Target, NGG1p interacting factor 3 protein (NIF3): MPGPLDVLVFYVPVDAADSVLEAVFAAGAGAIGDYDKCAFRVRGTGQFRPLRGANPTIGSVGEVEQVEEERVELVLPRGVRQQVVAALREAHPYEEPAYHLLETS

Starting antibody Fv, heavy-chain and light-chain variable domains: VH: EVQLLESGGGLVQPGGSLRLSCAASGFTKSLKSMNWVRQAPGKGLEWVSSIFGSKGTTYYADSVKGRFTISRDNSKNTLYLQMNSLRAEDTAVYYCAGAFTFNAMAVWGQGTTVTVSS VL: DIQMTQSPSSLSASVGDRVTITCRSSQRIYDGLNWYQQKPGKAPKLLIFVAYRLASGVPSRFRGSGSETDFTLTISGLQPEDSATYYCQQVYSLLLTFGGGTKVEIK

Folding the sequences together gives this model.
Amino acid sequence: MPGPLDVLVFYVPVDAADSVLEAVFAAGAGAIGDYDKCAFRVRGTGQFRPLRGANPTIGSVGEVEQVEEERVELVLPRGVRQQVVAALREAHPYEEPAYHLLETS
Amino acid sequence: EVQLLESGGGLVQPGGSLRLSCAASGFTKSLKSMNWVRQAPGKGLEWVSSIFGSKGTTYYADSVKGRFTISRDNSKNTLYLQMNSLRAEDTAVYYCAGAFTFNAMAVWGQGTTVTVSS
Amino acid sequence: DIQMTQSPSSLSASVGDRVTITCRSSQRIYDGLNWYQQKPGKAPKLLIFVAYRLASGVPSRFRGSGSETDFTLTISGLQPEDSATYYCQQVYSLLLTFGGGTKVEIK
């Protein structure tokens, strides 16, 4: 079987969710047994306030912005975690995407 | 089916420059990364450079960083390697290789030979 | 850089033999390893990716195993067409590296 797995959780504006998912799938995320493109997706509201020094894609410095986003969760082989994170960063509309990698036992 | 074809190899003096091309045909949208891999005569494989994603993020081996530039022209489905300040140790067969997933190089060209000598 | 050390550098075996090639990384790469076959005068061919998974069209006599730092390619029932040089490649780092290769010859 499969080697050790990581869980990737990331947040993405709803209009970019499909394209970012395709990029992380192509890097090797979301394959479980005989299935691929496996992910769990939840729609919600993301919020942030850009500070002085930010280069915001959305919003203005000093104002709280609210964006319709998805929280996306999927698994990946630990050995390709850097490839998957690179794909996420490359495809994501934000300069600094919010994401976590969680190791499984 | 995707096919890759390298060209532009030849004989060049140390300190010279050369530009390699890799023409892609077939279902090229399935390729998620493109790579240059070289093999010196009688030696093993050495990764040289990669270009990844729609924005074209690039990576280089330390041995070529600052001297080689990977690029692509999506309108021509062609990958390039601009090689400057060539050295004798750059003598090799240069392969173009593409990956669909897991950065696993599933598609390879036939290679083009670069010889750096005086 | 992550260094990949293959052993042996060469071996000779008979048709039908079980052949084992090893690859060791200088640091933990988990299952981030691919295997390639290269015949003289030809481009490499992908055999195995993510340590265990057979590439399309690769015979089931090829098997990858191992994790972390120590990896094995096994050929069970060596065939004449398996005469080639075999390379491991780590893909854990975005800066890829190959092993030095193992040449397999048929007696």
């Amino acid at each position: 079987m499969p080697g050790p797995l990581d869980v990737l959780v990331f947040y993405v504006p709803v209009d970019a969710a499909d394209s970012v998912l395709e990029a992380v799938f192509a890097a090797g995320a979301g394959a479980i047994g005989d299935y691929d493109k496996c992910a769990f997706r939840v729609r919600g509201t993301g919020q942030f306030r850009p500070l002085r020094g930010a280069n915001p894609t959305i919003g203005s410095v000093g104002e709280v912005e609210q964006v319709e986003e998805e929280r996306v969760e999927l698994v990946l082989p630990r050995g390709v975690r850097q490839q998957v994170v690179a794909a996420l960063r490359e495809a994501h509309p934000y300069e600094e995407p919010a994401y976590h990698l969680l190791e499984t036992s | 089916e995707v096919q890759l074809l390298e060209s532009g190899g030849g004989l060049v003096q140390p300190g010279g420059s050369l530009r390699l091309s890799c023409a892609a045909s077939g279902f090229t949208k399935s390729l998620k990364s493109m790579n240059w891999v070289r093999q010196a005569p009688g030696k093993g494989l050495e990764w040289v450079s990669s270009i990844f994603g729609s924005k074209g993020t690039t990576y280089y081996a330390d041995s070529v960083k600052g001297r080689f530039t990977i690029s692509r022209d999506n309108s021509k489905n062609t990958l390039y390697l601009q090689m400057n300040s060539l050295r004798a140790e750059d003598t090799a067969v240069y392969y173009c290789a593409g990956a669909f997933t897991f950065n696993a190089m599933a598609v390879w060209g036939q290679g083009t030979t670069v010889t750096v000598s005086s | 850089d992550i260094q990949m050390t293959q052993s042996p550098s060469s071996l000779s075996a008979s048709v039908g033999d079980r052949v084992t090639i090893t690859c060791r990384s200088s640091q933990r790469i988990y299952d981030g390893l691919n295997w390639y076959q290269q015949k003289p005068g030809k481009a490499p061919k992908l055999l195995i990716f993510v340590a265990y998974r057979l590439a399309s069209g690769v015979p089931s006599r090829f098997r990858g195993s191992g994790s972390e730092t120590d990896f094995t390619l096994t050929i069970s029932g060596l065939q004449p067409e398996d005469s080639a040089t075999y390379y491991c490649q780590q893909v854990y780092s975005l800066l890829l590296t190959f092993g030095g290769g193992t040449k397999v010859e048929i007696k």

The site on NIF3 includes two helical stretches, one around A23 to A27 and the other from R81 to E90. Beside them lie the N-terminal residues M1 to P4, a loop around G28, and the segment from P77 to V80. In the starting design, the heavy chain meets A26, G28 and E90, the light chain covers the N-terminus and R78 to Q82, and both reach P77, Q83 and A86. Residues are numbered sequentially along each chain, without a standard antibody scheme.

Every structure and binding effect described here is a computational prediction rather than a measurement. Each candidate carries one mutation and is compared with the template, the best design up to that point.

## Light-chain V91I

Light-chain V91, in CDR-L3, hydrogen-bonds through its backbone to target Q83. Under V91I, predicted binding to the target is better, and this candidate becomes the template.

I91 keeps the backbone bond and makes no clear new contact, so the contacts do not explain the gain. Isoleucine is β-branched like valine but one carbon larger, and it may fill the space near target V80 more fully.

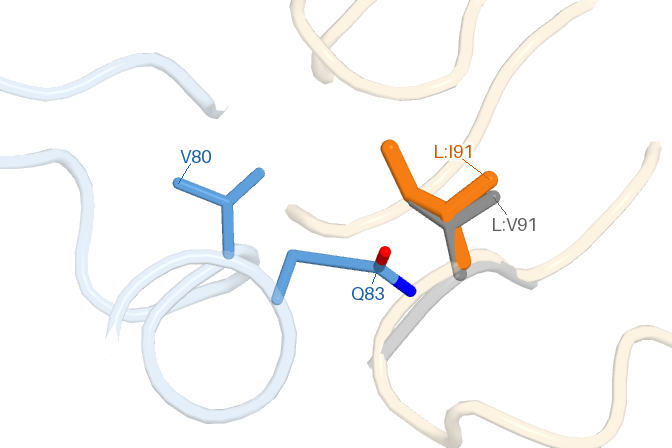
Light-chain V91I beside target V80 and Q83, with the old side chain in gray, the new one in orange and target residues in blue. These views use one predicted model apiece and draw its polar contacts as dashes; a bond that most other predictions lack is treated as absent in the text.

## Light-chain S93D

Light-chain S93, also in CDR-L3, makes another backbone hydrogen bond to target Q83. Judged against the template, the S93D variant's modelled hold on the target is neither firmer nor looser, and serine stays.

D93 loses the bond and only grazes Q82 and Q83, while light-chain I91 comes to rest against target V80. These changes may offset each other. The added carboxylate finds no steady partner.

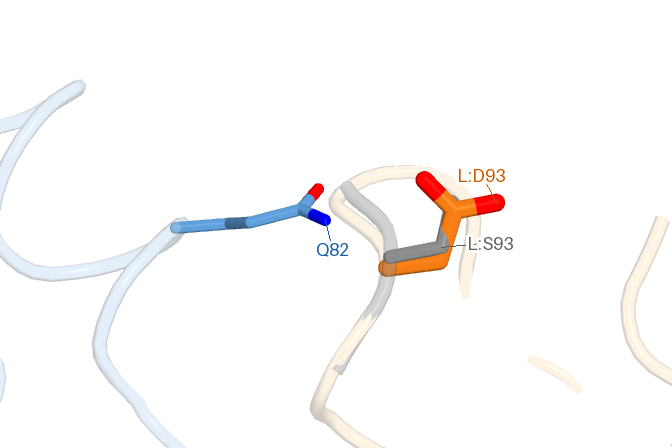
Light-chain S93D near target Q82.

## Heavy-chain F52I

Heavy-chain F52, in CDR-H2, lies against target A86 and E90. Should F52I be made, recognition of the target is expected to continue essentially unaltered. The template keeps phenylalanine.

I52 no longer reaches A86 and makes only glancing contact with E90. Since this costs so little, the ring's contact with the helix probably contributes only modestly.

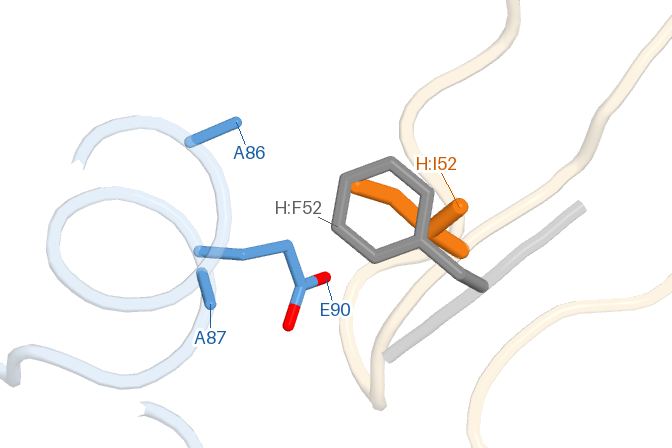
Heavy-chain F52I with target A86, A87 and E90.

## Heavy-chain G53N

The next CDR-H2 residue, heavy-chain G53, just brushes target E90. In the prediction, G53N appears to compromise binding, so it is not kept.

N53 makes no lasting contact with the target, and its neighbours rearrange. Heavy-chain S54 trades its backbone hydrogen bond to E90 for simple contact, heavy-chain T57 bonds to E90 through its backbone, and heavy-chain K55 bonds to the backbone of target R89. Glycine permits backbone angles that are costly for most residues, and it may let this loop fit E90 with less strain.

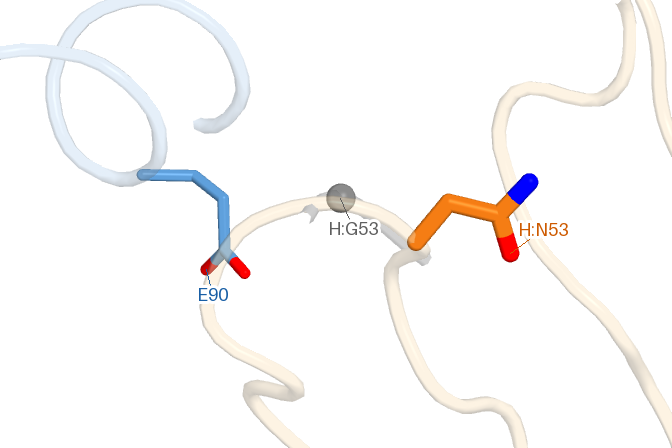
Heavy-chain G53N near target E90.

## Heavy-chain T101S

Heavy-chain T101, in CDR-H3, hydrogen-bonds to the backbone of target A26. In silico, the T101S variant's affinity is on par with that of the template, which remains unchanged.

S101 touches A26 without forming the bond, and heavy-chain F102 loses contact with target P77. Neither threonine's methyl group nor this hydrogen bond seems essential.

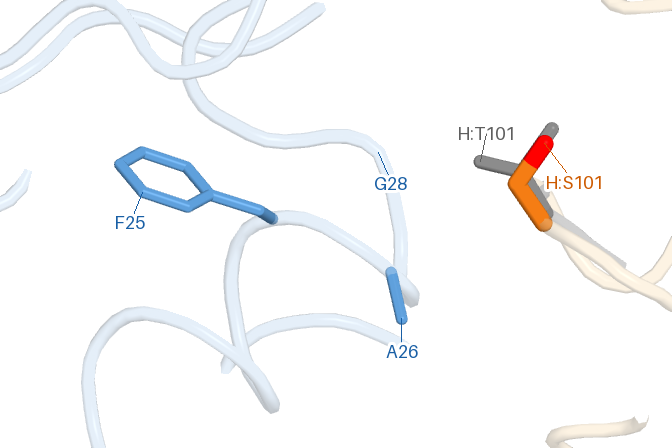
Heavy-chain T101S with target F25, A26 and G28.

## Heavy-chain K32Y

Heavy-chain K32, in CDR-H1, rests against target A26. The predicted effect of K32Y on affinity is beneficial. This candidate becomes the template, now carrying both light-chain V91I and heavy-chain K32Y.

Y32 spreads across A23, A26 and A87, bridging the two target helices. Elsewhere, heavy-chain T101 lies against A26, light-chain I91 meets target V80, and light-chain R53 hydrogen-bonds to the backbone of target G33. Alanines form a low, nonpolar surface that offers nothing to a lysine's charge, and a broad, rigid ring probably covers it better than a flexible chain.

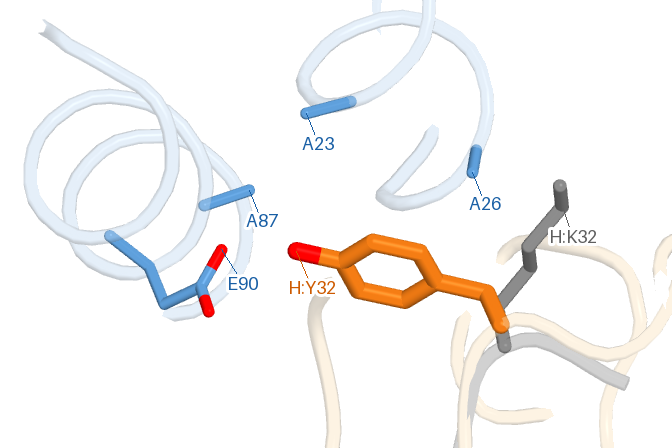
Heavy-chain K32Y with target A23, A26, A87 and E90.

## Light-chain L94N

Light-chain L94, in CDR-L3, sits against target Q83 and A86. Under L94N, computed binding is worse, and leucine is retained.

N94 hydrogen-bonds to Q83 but gives up A86. Heavy-chain Y32 also loses target A87, and light-chain R53 loses its bond to target G33. An amide must shed water to form an interface hydrogen bond, so the new bond probably cannot repay the loss of leucine's nonpolar contact.

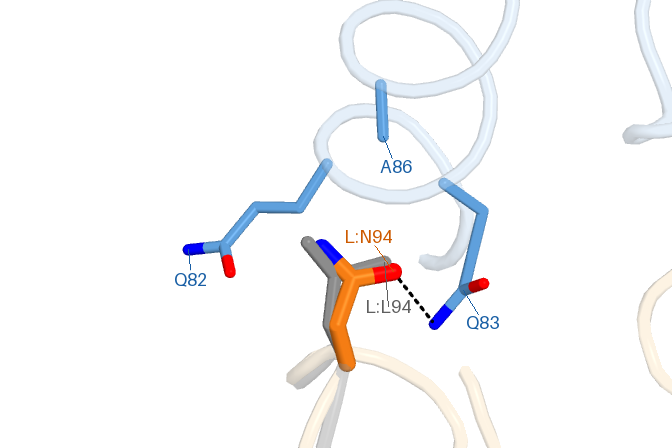
Light-chain L94N with target Q82, Q83 and A86.

## Heavy-chain Y32V

In the template, heavy-chain Y32 covers target A23, A26 and A87. Judged against it, the Y32V variant's predicted hold is looser, so tyrosine stays.

V32 reaches only A26. Heavy-chain T101 loses contact with that alanine, and heavy-chain F102 loses a backbone-to-backbone hydrogen bond with it. CDR-H2 also shifts: F52 meets target A87, and T57 takes over from S54 in bonding to target E90. Both lysine and valine fall short of tyrosine here, which suggests that the position needs breadth as well as nonpolar character.

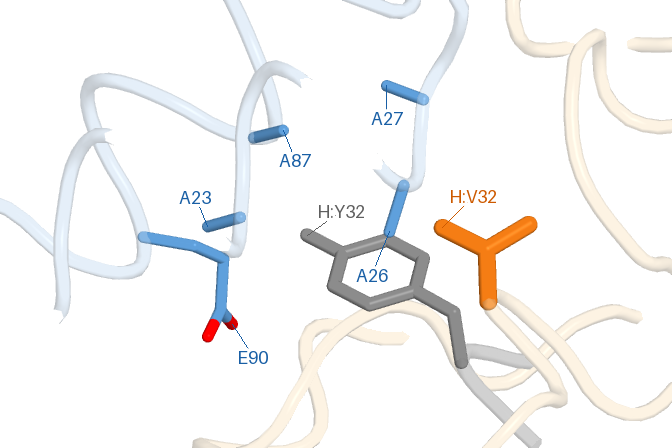
Heavy-chain Y32V with target A23, A26, A27, A87 and E90.

## Light-chain Y30Q

Light-chain Y30, in CDR-L1, lies against target P4 and R78. Should Y30Q be made, recognition of the target is predicted to deteriorate. The mutation is set aside.

Q30 touches R78 and G79 but not P4, and light-chain Y92 loses target R81 and Q82. Aromatic rings pair well with both proline and arginine, and glutamine offers a much smaller flat surface. Y30 may also help to position Y92.

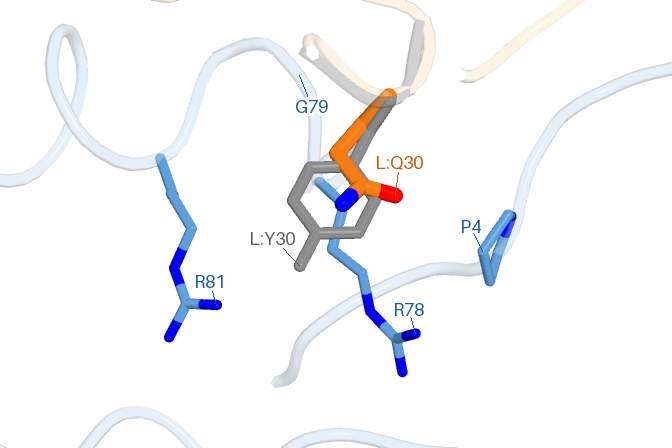
Light-chain Y30Q with target P4, R78, G79 and R81.

## Light-chain D31N

Light-chain D31, in CDR-L1, hydrogen-bonds to the backbone of target G79. As modelled, D31N appears to compromise binding, and the template keeps aspartate.

N31 preserves the bond, and the only evident loss is a distant one, between heavy-chain Y32 and target A87. The local contacts therefore do not account for the result. Charge may: a carboxylate is a stronger hydrogen-bond acceptor than an amide and complements nearby target R78.

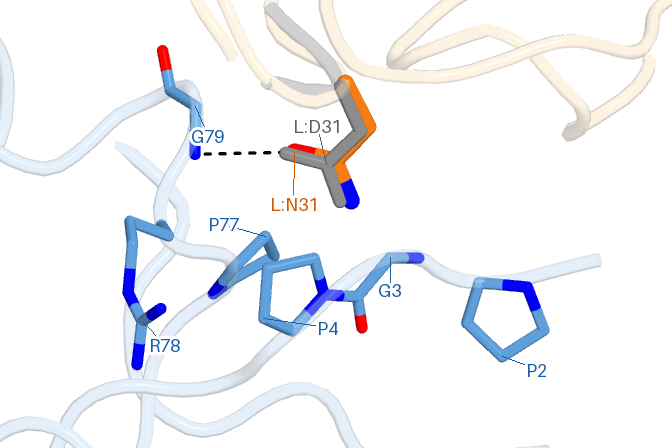
Light-chain D31N with target P2 to P4 and P77 to G79.

## Heavy-chain F102K

Heavy-chain F102, in CDR-H3, contacts target G28 and P77 and shares a backbone hydrogen bond with target A26. In silico, the F102K variant's affinity declines relative to the template, and it is not carried forward.

K102 touches G28, P77 and V80, but the backbone bond is gone. Heavy-chain Y32 shifts from target A23 to A27, heavy-chain T101 leaves A26, and light-chain V50 leaves P77, while light-chain Y52 reaches target M1. Lysine can occupy the space, but it probably places an unpaired charge in nonpolar surroundings that suit a phenyl ring.

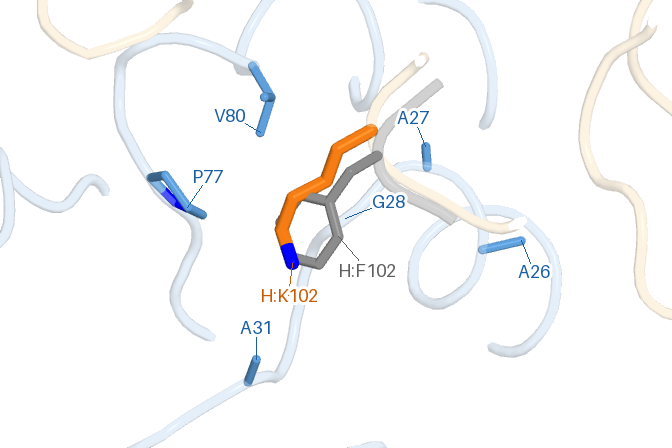
Heavy-chain F102K with target A26, A27, G28, A31, P77 and V80.

## Heavy-chain K55Y

Heavy-chain K55, in CDR-H2, lies along target E90, hydrogen-bonding to it through its own backbone and also bonding to the backbone of E90. The expected effect of K55Y on affinity is detrimental, so lysine remains.

Y55 keeps the contact and the bond from its own backbone, but loses the bond to the target's backbone. Heavy-chain F102 gains target V80, and light-chain R53 releases target G33. Lysine's positive charge probably suits the exposed carbonyls at the end of this helix, and the acidic E90, better than a ring does.

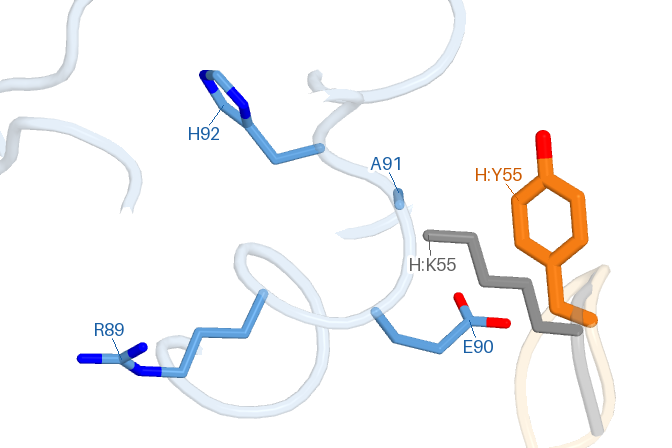
Heavy-chain K55Y with target R89, E90, A91 and H92.

## Light-chain G32K

Light-chain G32, in CDR-L1, makes only faint contact with target G79. Under G32K, predicted binding is far worse, and glycine is kept.

The variant yields no reliable model of the complex, so its contacts cannot be described. One plausible explanation is that the loop passes too close to G79 and V80 to admit a long, charged side chain. Faint contact need not mean spare room.

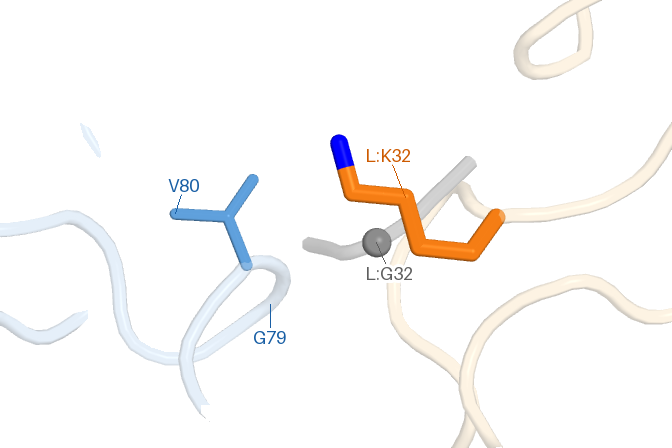
Light-chain G32K near target G79 and V80.

## Light-chain Y30K

Light-chain Y30, which rests against target P4 and R78, is here replaced by lysine. Judged against the template, the Y30K variant's computed hold is far looser, and tyrosine stays.

Like glutamine, K30 touches R78 and G79 and misses P4. Light-chain Y92 loses target Q82, light-chain I91 loses target V80, and the bond from light-chain R53 to target G33 disappears. Both substitutions remove the ring, but lysine also brings a positive charge close to target R78 and R81, which may explain its larger penalty.

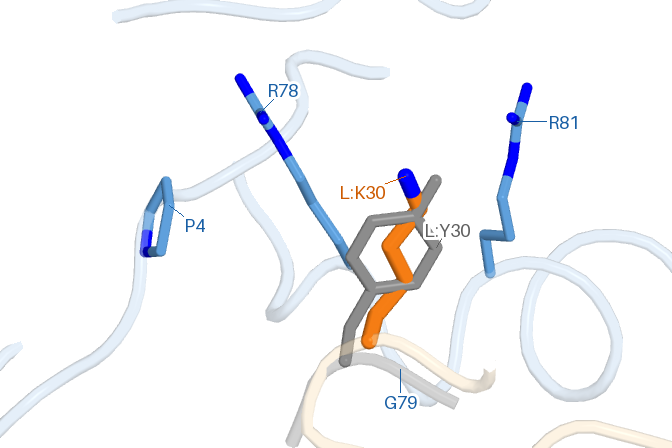
Light-chain Y30K with target P4, R78, G79 and R81.

## Light-chain Y92L

Light-chain Y92, in CDR-L3, extends over target G79, R81 and Q82. Should Y92L be made, recognition of the target is expected to deteriorate, so the template is unchanged.

L92 retains G79 and R81 but not Q82. Heavy-chain Y32 loses target A87 and light-chain R53 loses target G33. New contacts from light-chain Y30 to G79 and from heavy-chain T101 to the backbone of target F25 do not compensate. Tyrosine's longer, flatter side chain probably fits this partly polar surface better.

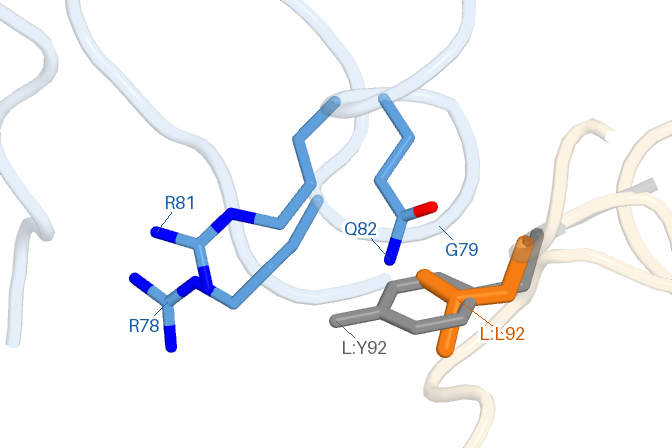
Light-chain Y92L with target R78, G79, R81 and Q82.

## The resulting design

The best design carries light-chain V91I and heavy-chain K32Y. It is predicted to bind far better than the starting design, and its interface is modelled with confidence.

Final sequences: VH: EVQLLESGGGLVQPGGSLRLSCAASGFTKSLYSMNWVRQAPGKGLEWVSSIFGSKGTTYYADSVKGRFTISRDNSKNTLYLQMNSLRAEDTAVYYCAGAFTFNAMAVWGQGTTVTVSS VL: DIQMTQSPSSLSASVGDRVTITCRSSQRIYDGLNWYQQKPGKAPKLLIFVAYRLASGVPSRFRGSGSETDFTLTISGLQPEDSATYYCQQIYSLLLTFGGGTKVEIK

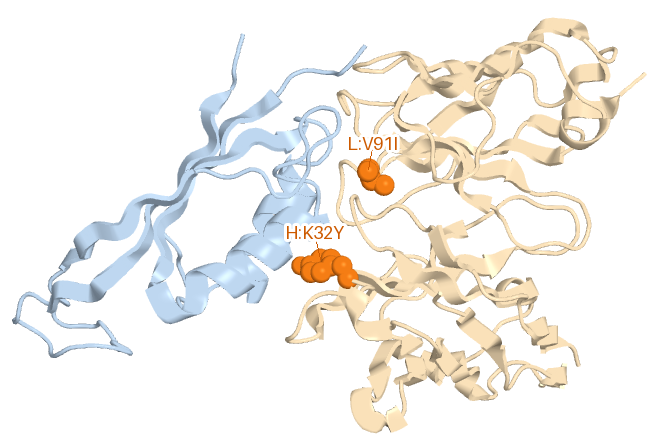
The whole final complex, with the target in pale blue, the antibody in pale orange, and the side chains of light-chain I91 and heavy-chain Y32 as orange spheres.

## What the target favors

The predictions favor aromatic rings over the low and nonpolar parts of this site. Heavy-chain Y32 covers target A23, A26 and A87, and heavy-chain F102 covers G28 and P77. Light-chain Y30 meets target P4 and R78, while light-chain Y92 spans G79, R81 and Q82. Aliphatic side chains suit light-chain 91, where isoleucine sits by target V80, and light-chain 94, where leucine sits by Q83 and A86.

The favored charges are aspartate at light-chain 31, near target R78 and G79, and lysine at heavy-chain 55, beside target E90. Heavy-chain 52 and 101 and light-chain 93 each tolerate the one substitution tried, without predicted gain.

The models argue against trading rings for smaller or flexible side chains at heavy-chain 32 and 102 or light-chain 30 and 92, and against exchanging light-chain L94 for a polar amide. They also favor keeping the glycines at heavy-chain 53 and light-chain 32. Above all, they disfavor lysine at light-chain 30 or 32, where CDR-L1 approaches target R78 and G79.